Antibody recognition of a helix, loop and strand on a bacterial glycosyltransferase

The surface covered by this antibody Fv consisted mainly of a helix, the loop that follows it and a short beta strand. It belongs to a glycosyltransferase from Eubacteriales, and the sequence used may represent just one domain of that protein. All structures here were computed, and every statement about binding is a prediction drawn from a modeled interface, with nothing measured.

Target sequence: MNKEIAMIIDIPFNTPTNPFWPGFEHASEYDNSRKNSQTKKWIDYRIDIFMKYTALSLINQTNQNFKCVVRYTKETEDLILDALSKYKNIPNNIIFTSDGDKYIEDAITDYKYIYHIRIDSDNMFSKDFIENLYQ

Starting heavy and light chains: VH: DVKLQESGGGSVKLGGSLKLSCVVSGFTISDYWMSWVRQTPEKRLELVAVINDDGSETYYPDNVKGRFTISRDNAENTLYLQMSSLKSEDTALYYCARGLGLRFDLGYWGQGTSVTVSS VL: DIQLTQSPASLAVSLGQRATISCRASQSLNPTSSLLIHWYQHKPGQPPKLLIKYLSRLVSGVPARFSGSGSGTDFTLNIHPVEEEDTATYYCQHVQYFLATFGGGTKLEIK

Co-folded model of the target and the binder:
């Protein structure tokens, strides 16, 4: 039996916002702010911000029928997982992954309609945000 | 050439104290978090202390908290474990360890130093 | 707190066959937390050796006959084909709150 609506919240954490520039290892002109997003210091700080504000606002949604995918670069996986070791009880509907396309493909299987919303990792949402998307 | 060498183990009475040392070489200890892990006579592995790179943060499981103190001397490339109020369950082989990555993928271990707590 | 229960406590496997070692978490782990599983091999007289980190990534120098997988509550170390040098005790580890919890261990013997 097919499910009706797959609600996907897609959050780039430290992945490139314009990825066609870094397609080769010789793309040497990265902005310092992009290099910083691959460092332990930045990741530790930004994981704290995400968990304190964005994740909390998603945990407090009146409608929990959504999957949140937080995308990180494969090269920083050890740093991301290490930063997350501070936190207990990350809800099942919030997933950090280096392969967000595969996770989303699996999560939307057998759904009739797909809502795919891309948002930033430092946003906060009203408690009705998800509920209003269903209307 | 990463090497870790524990010392300071021995026999000690119930309620006694003992200080373990771990001298490291082949890496700059101030760049890494360090851990103490013990193996009990029942062959269980237990993490007993963790210290961050500059020594400002330490972590202990409940069964040793308040009795064990991890510390580091980065200038001497040495890690310490001060154990006090020792109990029979503290009898174990004590290892110092470092991760391959940052903290808990423990790829580098010493040979261990034995601690026996007897009545 | 997460408890890890390993099974079996010991097993004997014929040379060249498959050994399967189970690690069960006391609570279901979300897919991200499931990546915080490591596996160690421990032979008497030697320190523990890290085999697999972050669920399924082989440590450099570890033979490809070792593999790790799992999700939720159930995690598995597989050894295929088993060789005589694999006689050891194997431990799973989960990391949470800057601390680590080890399973009780599984002793593998080669017949």
């Amino acid at each position: 039996m097919n499910k009706e609506i797959a609600m996907i919240i897609d959050i780039p954490f430290n992945t490139p916002t314009n990825p066609f520039w870094p397609g080769f290892e010789h793309a040497s002109e990265y902005d310092n702010s992009r290099k910083n997003s691959q460092t332990k210091k930045w990741i530790d700080y930004r994981i704290d911000i995400f968990m304190k504000y964005t994740a909390l606002s998603l945990i407090n949604q009146t409608n929990q029928n959504f999957k949140c995918v937080v995308r990180y670069t494969k090269e920083t996986e050890d740093l991301i997982l290490d930063a997350l070791s501070k936190y207990k009880n990350i809800p099942n509907n919030i997933i950090f992954t280096s392969d967000g396309d595969k996770y989303i493909e699996d999560a939307i299987t057998d759904y009739k309609y797909i809502y795919h919303i891309r948002i930033d990792s430092d946003n906060m949402f009203s408690k009705d945000f998800i509920e209003n998307l269903y209307q | 050439d990463v090497k870790l060498q524990e010392s300071g183990g021995g026999s000690v009475k119930l309620g006694g104290s003992l200080k373990l040392s771990c001298v490291v070489s082949g890496f700059t200890i101030s760049d890494y978090w360090m851990s103490w892990v013990r193996q009990t006579p029942e062959k269980r592995l237990e993490l007993v202390a963790v210290i961050n790179d500059d020594g400002s943060e330490t972590y202990y499981p409940d069964n040793v908290k308040g009795r064990f103190t991890i510390s580091r001397d980065n200038a001497e490339n040495t890690l310490y474990l001060q154990m006090s109020s020792l109990k029979s369950e503290d009898t174990a082989l004590y290892y110092c360890a470092r991760g391959l990555g940052l903290r808990f993928d423990l790829g580098y271990w010493g040979q261990g130093t034995s601690v026996t707590v007897s009545s | 707190d997460i408890q890890l229960t390993q099974s079996p406590a010991s097993l004997a496997v014929s040379l060249g066959q498959r050994a399967t070692i189970s690690c069960r978490a006391s609570q279901s782990l979300n897919p991200t937390s499931s990546l915080l599983i490591h596996w160690y091999q421990h032979k008497p007289g030697q320190p523990p050796k890290l085999l697999i980190k972050y669920l399924s990534r082989l440590v450099s120098g570890v033979p490809a006959r070792f593999s790790g997988s799992g999700s939720g509550t159930d995690f598995t170390l597989n050894i295929h084909p088993v060789e005589e040098e694999d006689t050891a005790t194997y431990y799973c580890q989960h990391v949470q709150y800057f601390l680590a919890t080890f399973g009780g261990g599984t002793k593998l013997e080669i017949k």

Residues are numbered sequentially along each chain, without an antibody numbering scheme. The target's helix presented the acidic E77, D78 and D82 alongside L81, S85 and K86. Its loop ran from Y87 to N92 and led into the strand, I94 to F96. Heavy CDR-H3 and light CDR-L2 faced the acidic residues, light CDR-L3 met the end of the helix, and light CDR-L1 lay along the loop and strand. Each step made one swap in the working design, the best found up to then, and was judged against it.

The first step, light T32I in CDR-L1, was predicted to weaken binding. The threonine had rested against target F96 and formed a hydrogen bond to its backbone. Isoleucine kept the nonpolar contact and reached target L84, but it has no hydroxyl with which to make that bond. Nearby, light N30 lost its bonds to the backbone of target P91 and I94. New contacts from heavy R103 to target S85 and K86 apparently did not compensate, and the threonine stayed.

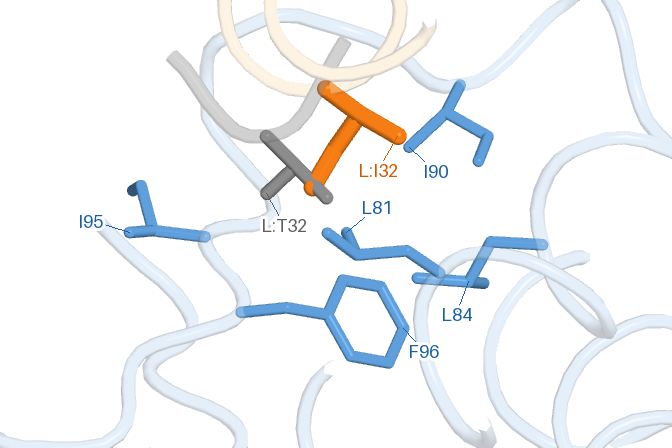
Light T32I near target L84, I95 and F96, with the old side chain in gray, the new one in orange and target residues in blue. Here and below, any dashes link polar atoms that lie close in one sampled model; some don't hold up in repeat predictions, and the text doesn't count them.

Heavy R103Y, in CDR-H3, was predicted to weaken binding severely. The arginine had lain against target D82, forming a salt bridge with its side chain and a hydrogen bond to its backbone, though it also sat near the like charge of target K40. The tyrosine variant could not be placed reliably, so its contacts are unknown. Putting a neutral, rigid ring beside an acidic residue was a plausible cause, and the swap was dropped.

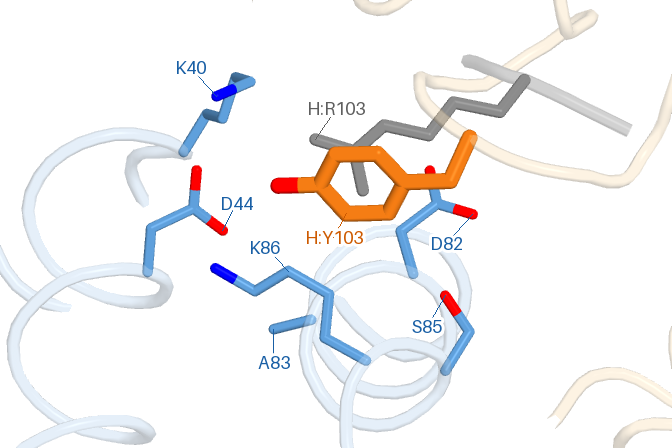
Heavy R103Y with target K40, D44, D82 and S85.

Weaker binding was predicted for light T32N. Asparagine preserved the hydrogen bond to the target F96 backbone and added one to I94, but gave up threonine's close fit against F96. Light N30 again lost its hold on target P91 and I94, while heavy R103 gained a bond to target S85. Polarity alone therefore seemed insufficient at this position, and threonine was retained.

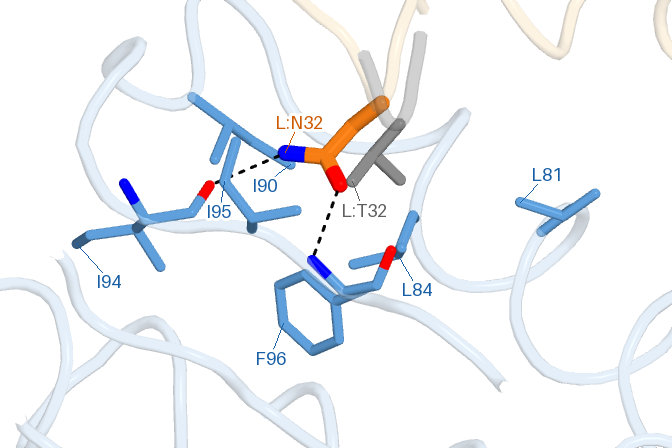
Light T32N beside target I94, I95 and F96.

In CDR-L3, light F98Y left predicted binding essentially unchanged. Both rings leaned on target K86, and the added hydroxyl found no partner on the target. The working design kept its phenylalanine.

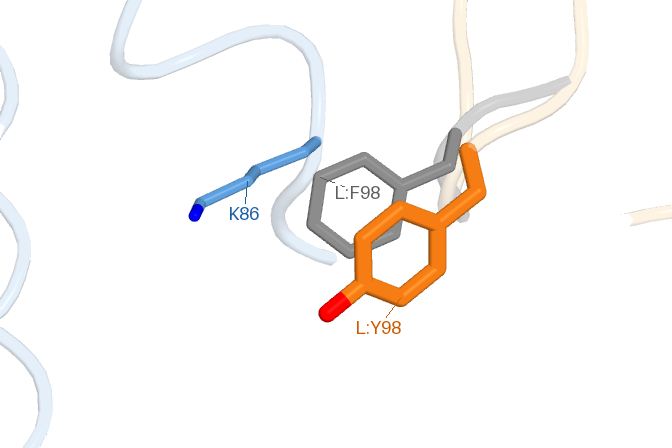
Light F98Y at target K86, with the old binder laid onto the new pose.

The neighboring swap, light Y97W, made no appreciable difference to predicted binding either. Tyrosine had touched target K86, Y87 and K88 while its backbone formed a hydrogen bond with that of target S85. Tryptophan kept the backbone bond and the contacts with Y87 and K88 but let go of K86, and light Q96 came to rest against target K88. The larger ring seemed merely to redistribute contacts and was not adopted.

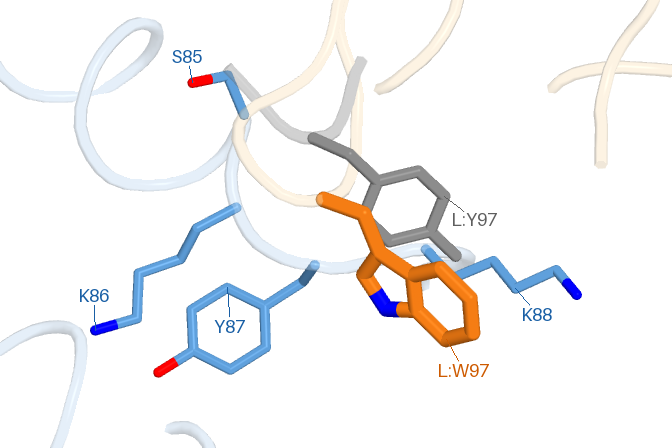
Light Y97W alongside target S85, K86, Y87 and K88.

Light N30D, back in CDR-L1, was predicted to weaken binding drastically. The asparagine had been hydrogen bonded to the backbone of target I90, P91 and I94, where the loop enters the strand. No trustworthy arrangement emerged for the variant, which was discarded. Aspartate has almost the same shape as asparagine, but its side chain cannot donate a hydrogen bond, and a negative charge facing backbone carbonyl oxygens would probably be repelled.

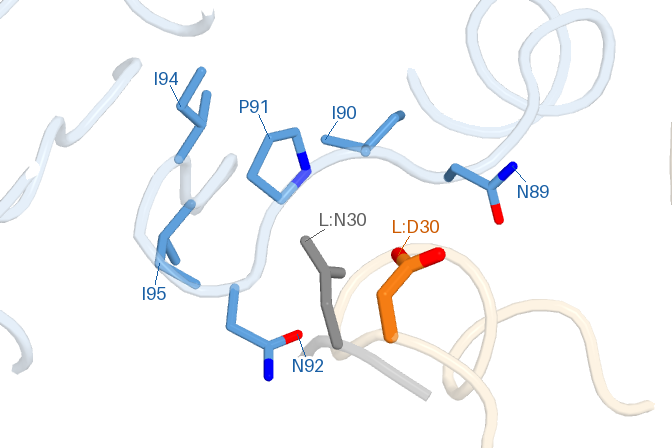
Light N30D among target I90, P91, N92 and I94.

With heavy R103F, the prediction was for much weaker binding. As with tyrosine, the model could not settle on a dependable complex. Phenylalanine can reproduce neither arginine's salt bridge to target D82 nor its side-chain hydrogen bonding. The two aromatic swaps together suggested a need for positive charge, flexibility or both, and arginine remained.

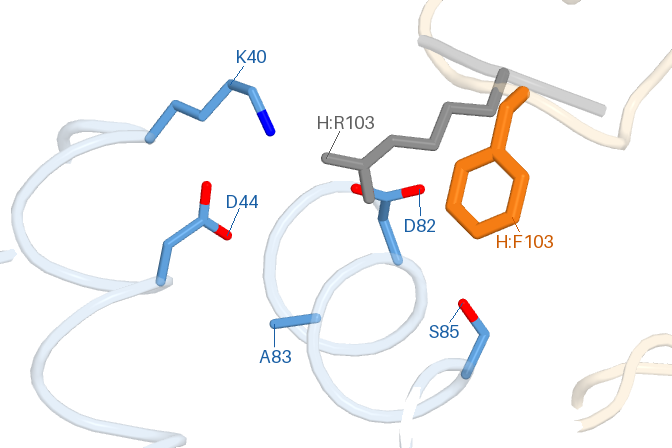
Heavy R103F with target K40, D44 and D82.

The next step, light Y54H in CDR-L2, was predicted to strengthen binding. Tyrosine had simply rested on target D78 and L81. Histidine held on to L81 and formed a hydrogen bond with D78. Its smaller ring, carrying nitrogens that can donate to a carboxylate, probably suited this boundary between an acidic and a hydrophobic residue. The swap entered the working design.

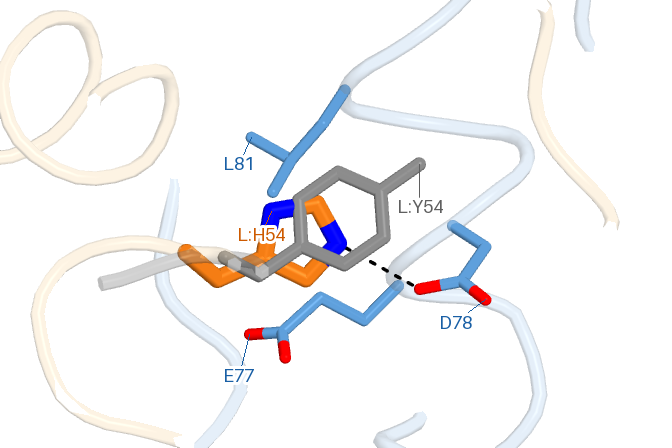
Light Y54H facing target E77, D78 and L81.

Tried again on this new background, light F98Y had no notable effect on predicted binding. The tyrosine lay against target K86 as phenylalanine had, and this time its backbone formed a hydrogen bond with that of target S85. That bond did not involve the added hydroxyl and brought no evident gain, so the swap was set aside.

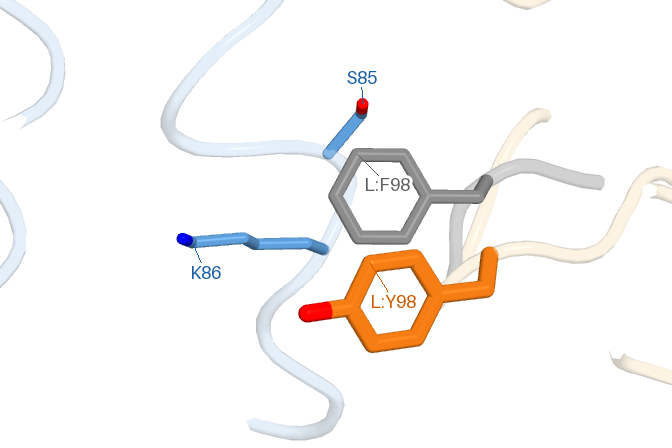
Light F98Y next to target S85 and K86.

Stronger binding was predicted when heavy L102G removed a side chain from CDR-H3. The leucine had pressed against target D82, whereas glycine only grazed D78 and D82. The main changes came elsewhere. Heavy R103 gained a salt bridge to target D44 and a hydrogen bond from its own backbone to target D82, and heavy D53 in CDR-H2 paired with target K40. Light Y97 lost contact with target Y87. Taking a greasy group away from a carboxylate, and giving the loop more freedom, may have let these polar partners meet. The glycine was carried forward.

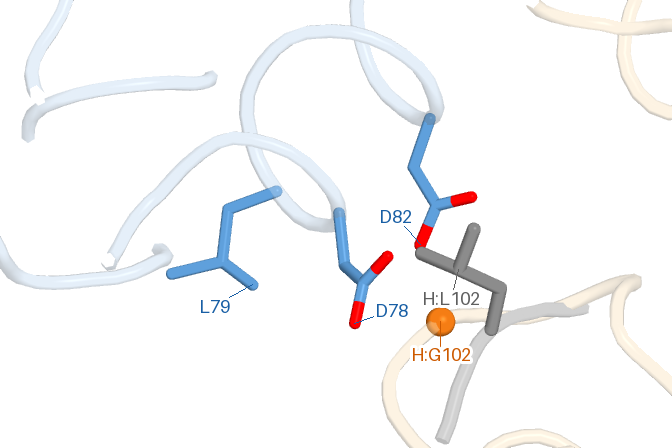
Heavy L102G near target D78, L79 and D82.

Light F98N was predicted to strengthen binding as well. In the working design, phenylalanine by now touched target S85 and K86 and shared a backbone hydrogen bond with S85. Asparagine kept that bond and the K86 contact, and added a side-chain hydrogen bond to S85. Heavy R103 meanwhile traded its salt bridge with target D82 for a bond to that residue's backbone. A short amide could apparently reach the serine in a way that the distant hydroxyl of tyrosine had not. Asparagine joined the working design.

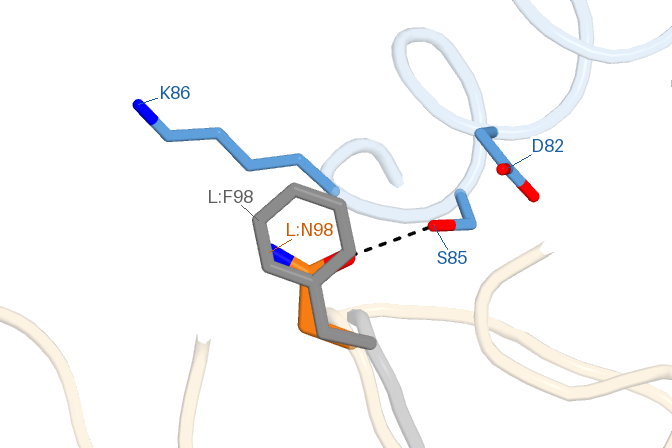
Light F98N with target D82, S85 and K86.

Predicted binding stayed about level with light L35R in CDR-L1. Leucine had made a hydrophobic contact with target L81. Arginine preserved it and added a salt bridge to target E77, along with hydrogen bonds to target Y72 and the F96 backbone. The contacts do not explain the lack of gain, although stripping water from a long charged side chain and fixing it in place both carry a cost. Leucine was kept.

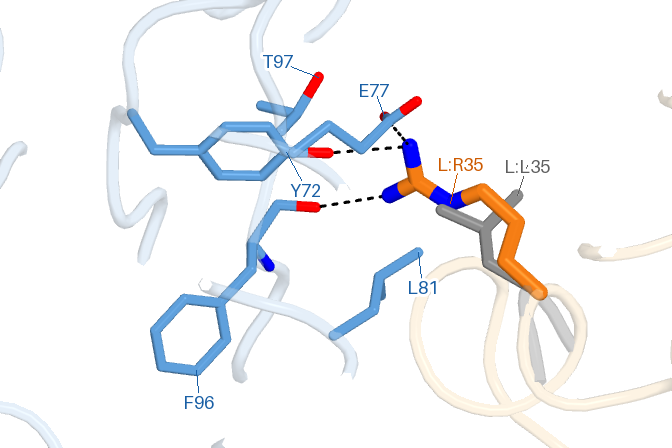
Light L35R among target Y72, E77, L81 and F96.

Light P31L, in the same loop, was predicted to weaken binding. Proline had sat against target I95. Leucine lay against target N92 instead, bonding to it through its own backbone, and the whole antibody shifted. Light N30 exchanged its backbone partner, target P91, for K88, and heavy R103 lost its links to target D44 and the D82 backbone. Fresh contacts from light T32 to target L84 and light Y97 to target S85 did not make up the difference. The rigid proline probably held CDR-L1 in register with the strand, and it stayed.

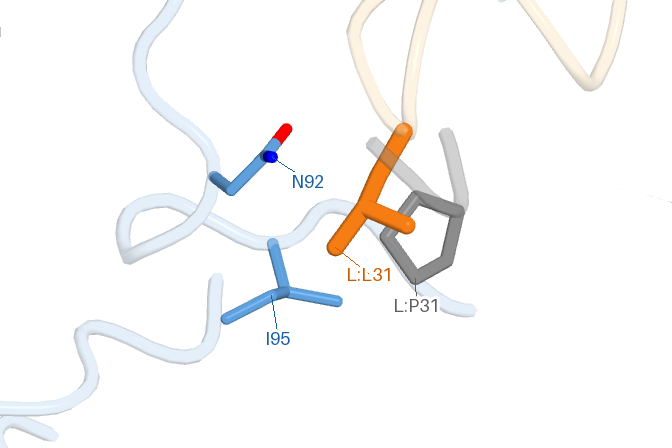
Light P31L beside target N92 and I95.

Heavy R103K was predicted neither to strengthen nor to weaken binding appreciably. Lysine maintained arginine's hydrogen bonds and close contact with target D82. The salt bridges from this position to target D44 and from heavy D53 to target K40 disappeared, but so did the close approach of like charges at K40. These effects may have offset each other. Unlike the aromatic rings tried earlier, a second flexible cation was tolerated, though the working design kept arginine.

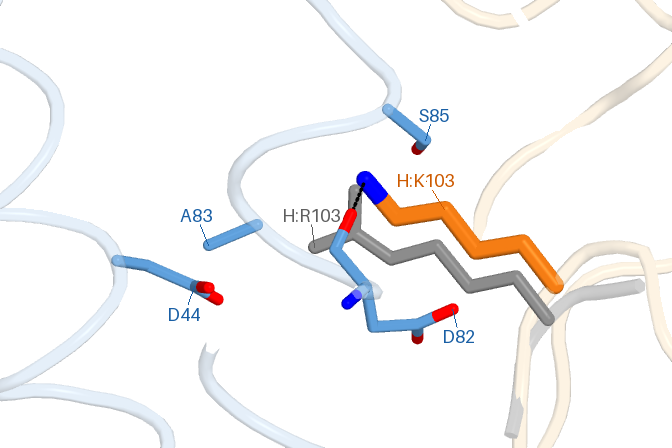
Heavy R103K with target D44, D82 and S85.

For light T32V, the prediction was weaker binding. Valine is nearly threonine's shape, with a methyl in place of the hydroxyl. It touched target L84, I90 and F96 but lost the bond to the F96 backbone, and the antibody moved. Light N30 bonded to the backbone of target K88 instead of P91 and I94, light Y97 gained contacts with target S85 and K86, and heavy R103 lost its bond to the target D82 backbone. The swap was rejected. Every replacement for light T32 had disturbed light N30, suggesting that threonine's compact shape and hydroxyl together helped position its neighbor.

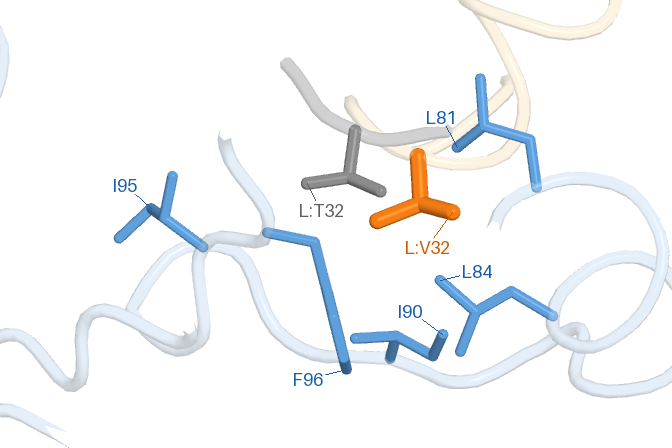
Light T32V against target L84, I90 and F96.

The best design overall combined light Y54H, heavy L102G and light F98N. It was predicted to bind far more strongly than the starting antibody, and its interface was modeled with confidence.

Final heavy and light chains: VH: DVKLQESGGGSVKLGGSLKLSCVVSGFTISDYWMSWVRQTPEKRLELVAVINDDGSETYYPDNVKGRFTISRDNAENTLYLQMSSLKSEDTALYYCARGLGGRFDLGYWGQGTSVTVSS VL: DIQLTQSPASLAVSLGQRATISCRASQSLNPTSSLLIHWYQHKPGQPPKLLIKHLSRLVSGVPARFSGSGSGTDFTLNIHPVEEEDTATYYCQHVQYNLATFGGGTKLEIK

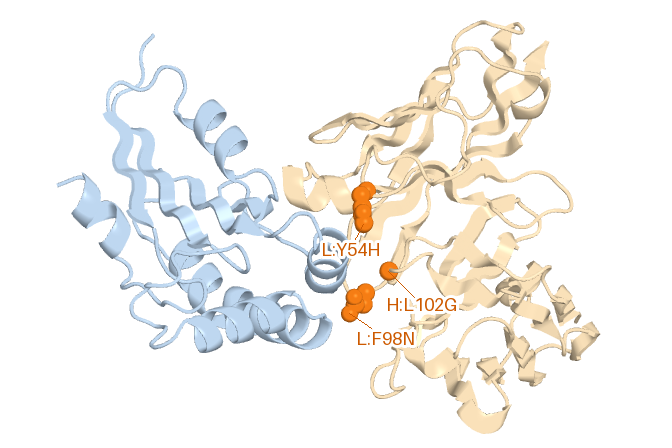
The whole final complex, with the target in pale blue, the antibody in pale orange and the side chains that differ from the start as orange spheres.

Along this target's loop and strand, the predictions favor a precise fit to the exposed backbone. That means a neutral amide at light 30 for target I90, P91 and I94, proline at light 31 against target I95, and threonine at light 32 for target F96. A negative charge at the first of these positions, leucine at the second, and a longer or purely hydrophobic side chain at the third are best avoided.

Along the helix, they favor polar partners around a modest hydrophobic contact. Light L35 and L36 covered target L81, while light K53 and R57 met target D78, with R57 also reaching E77. Histidine suited light 54 beside target D78, and a short amide suited light 98 beside target S85. Near target D82, the preference is for glycine over leucine at heavy 102 and for a flexible positive side chain, with no aromatic ring, at heavy 103. A larger ring at light 97, tyrosine at light 98 and extra polar contacts from light 35 offered no predicted advantage.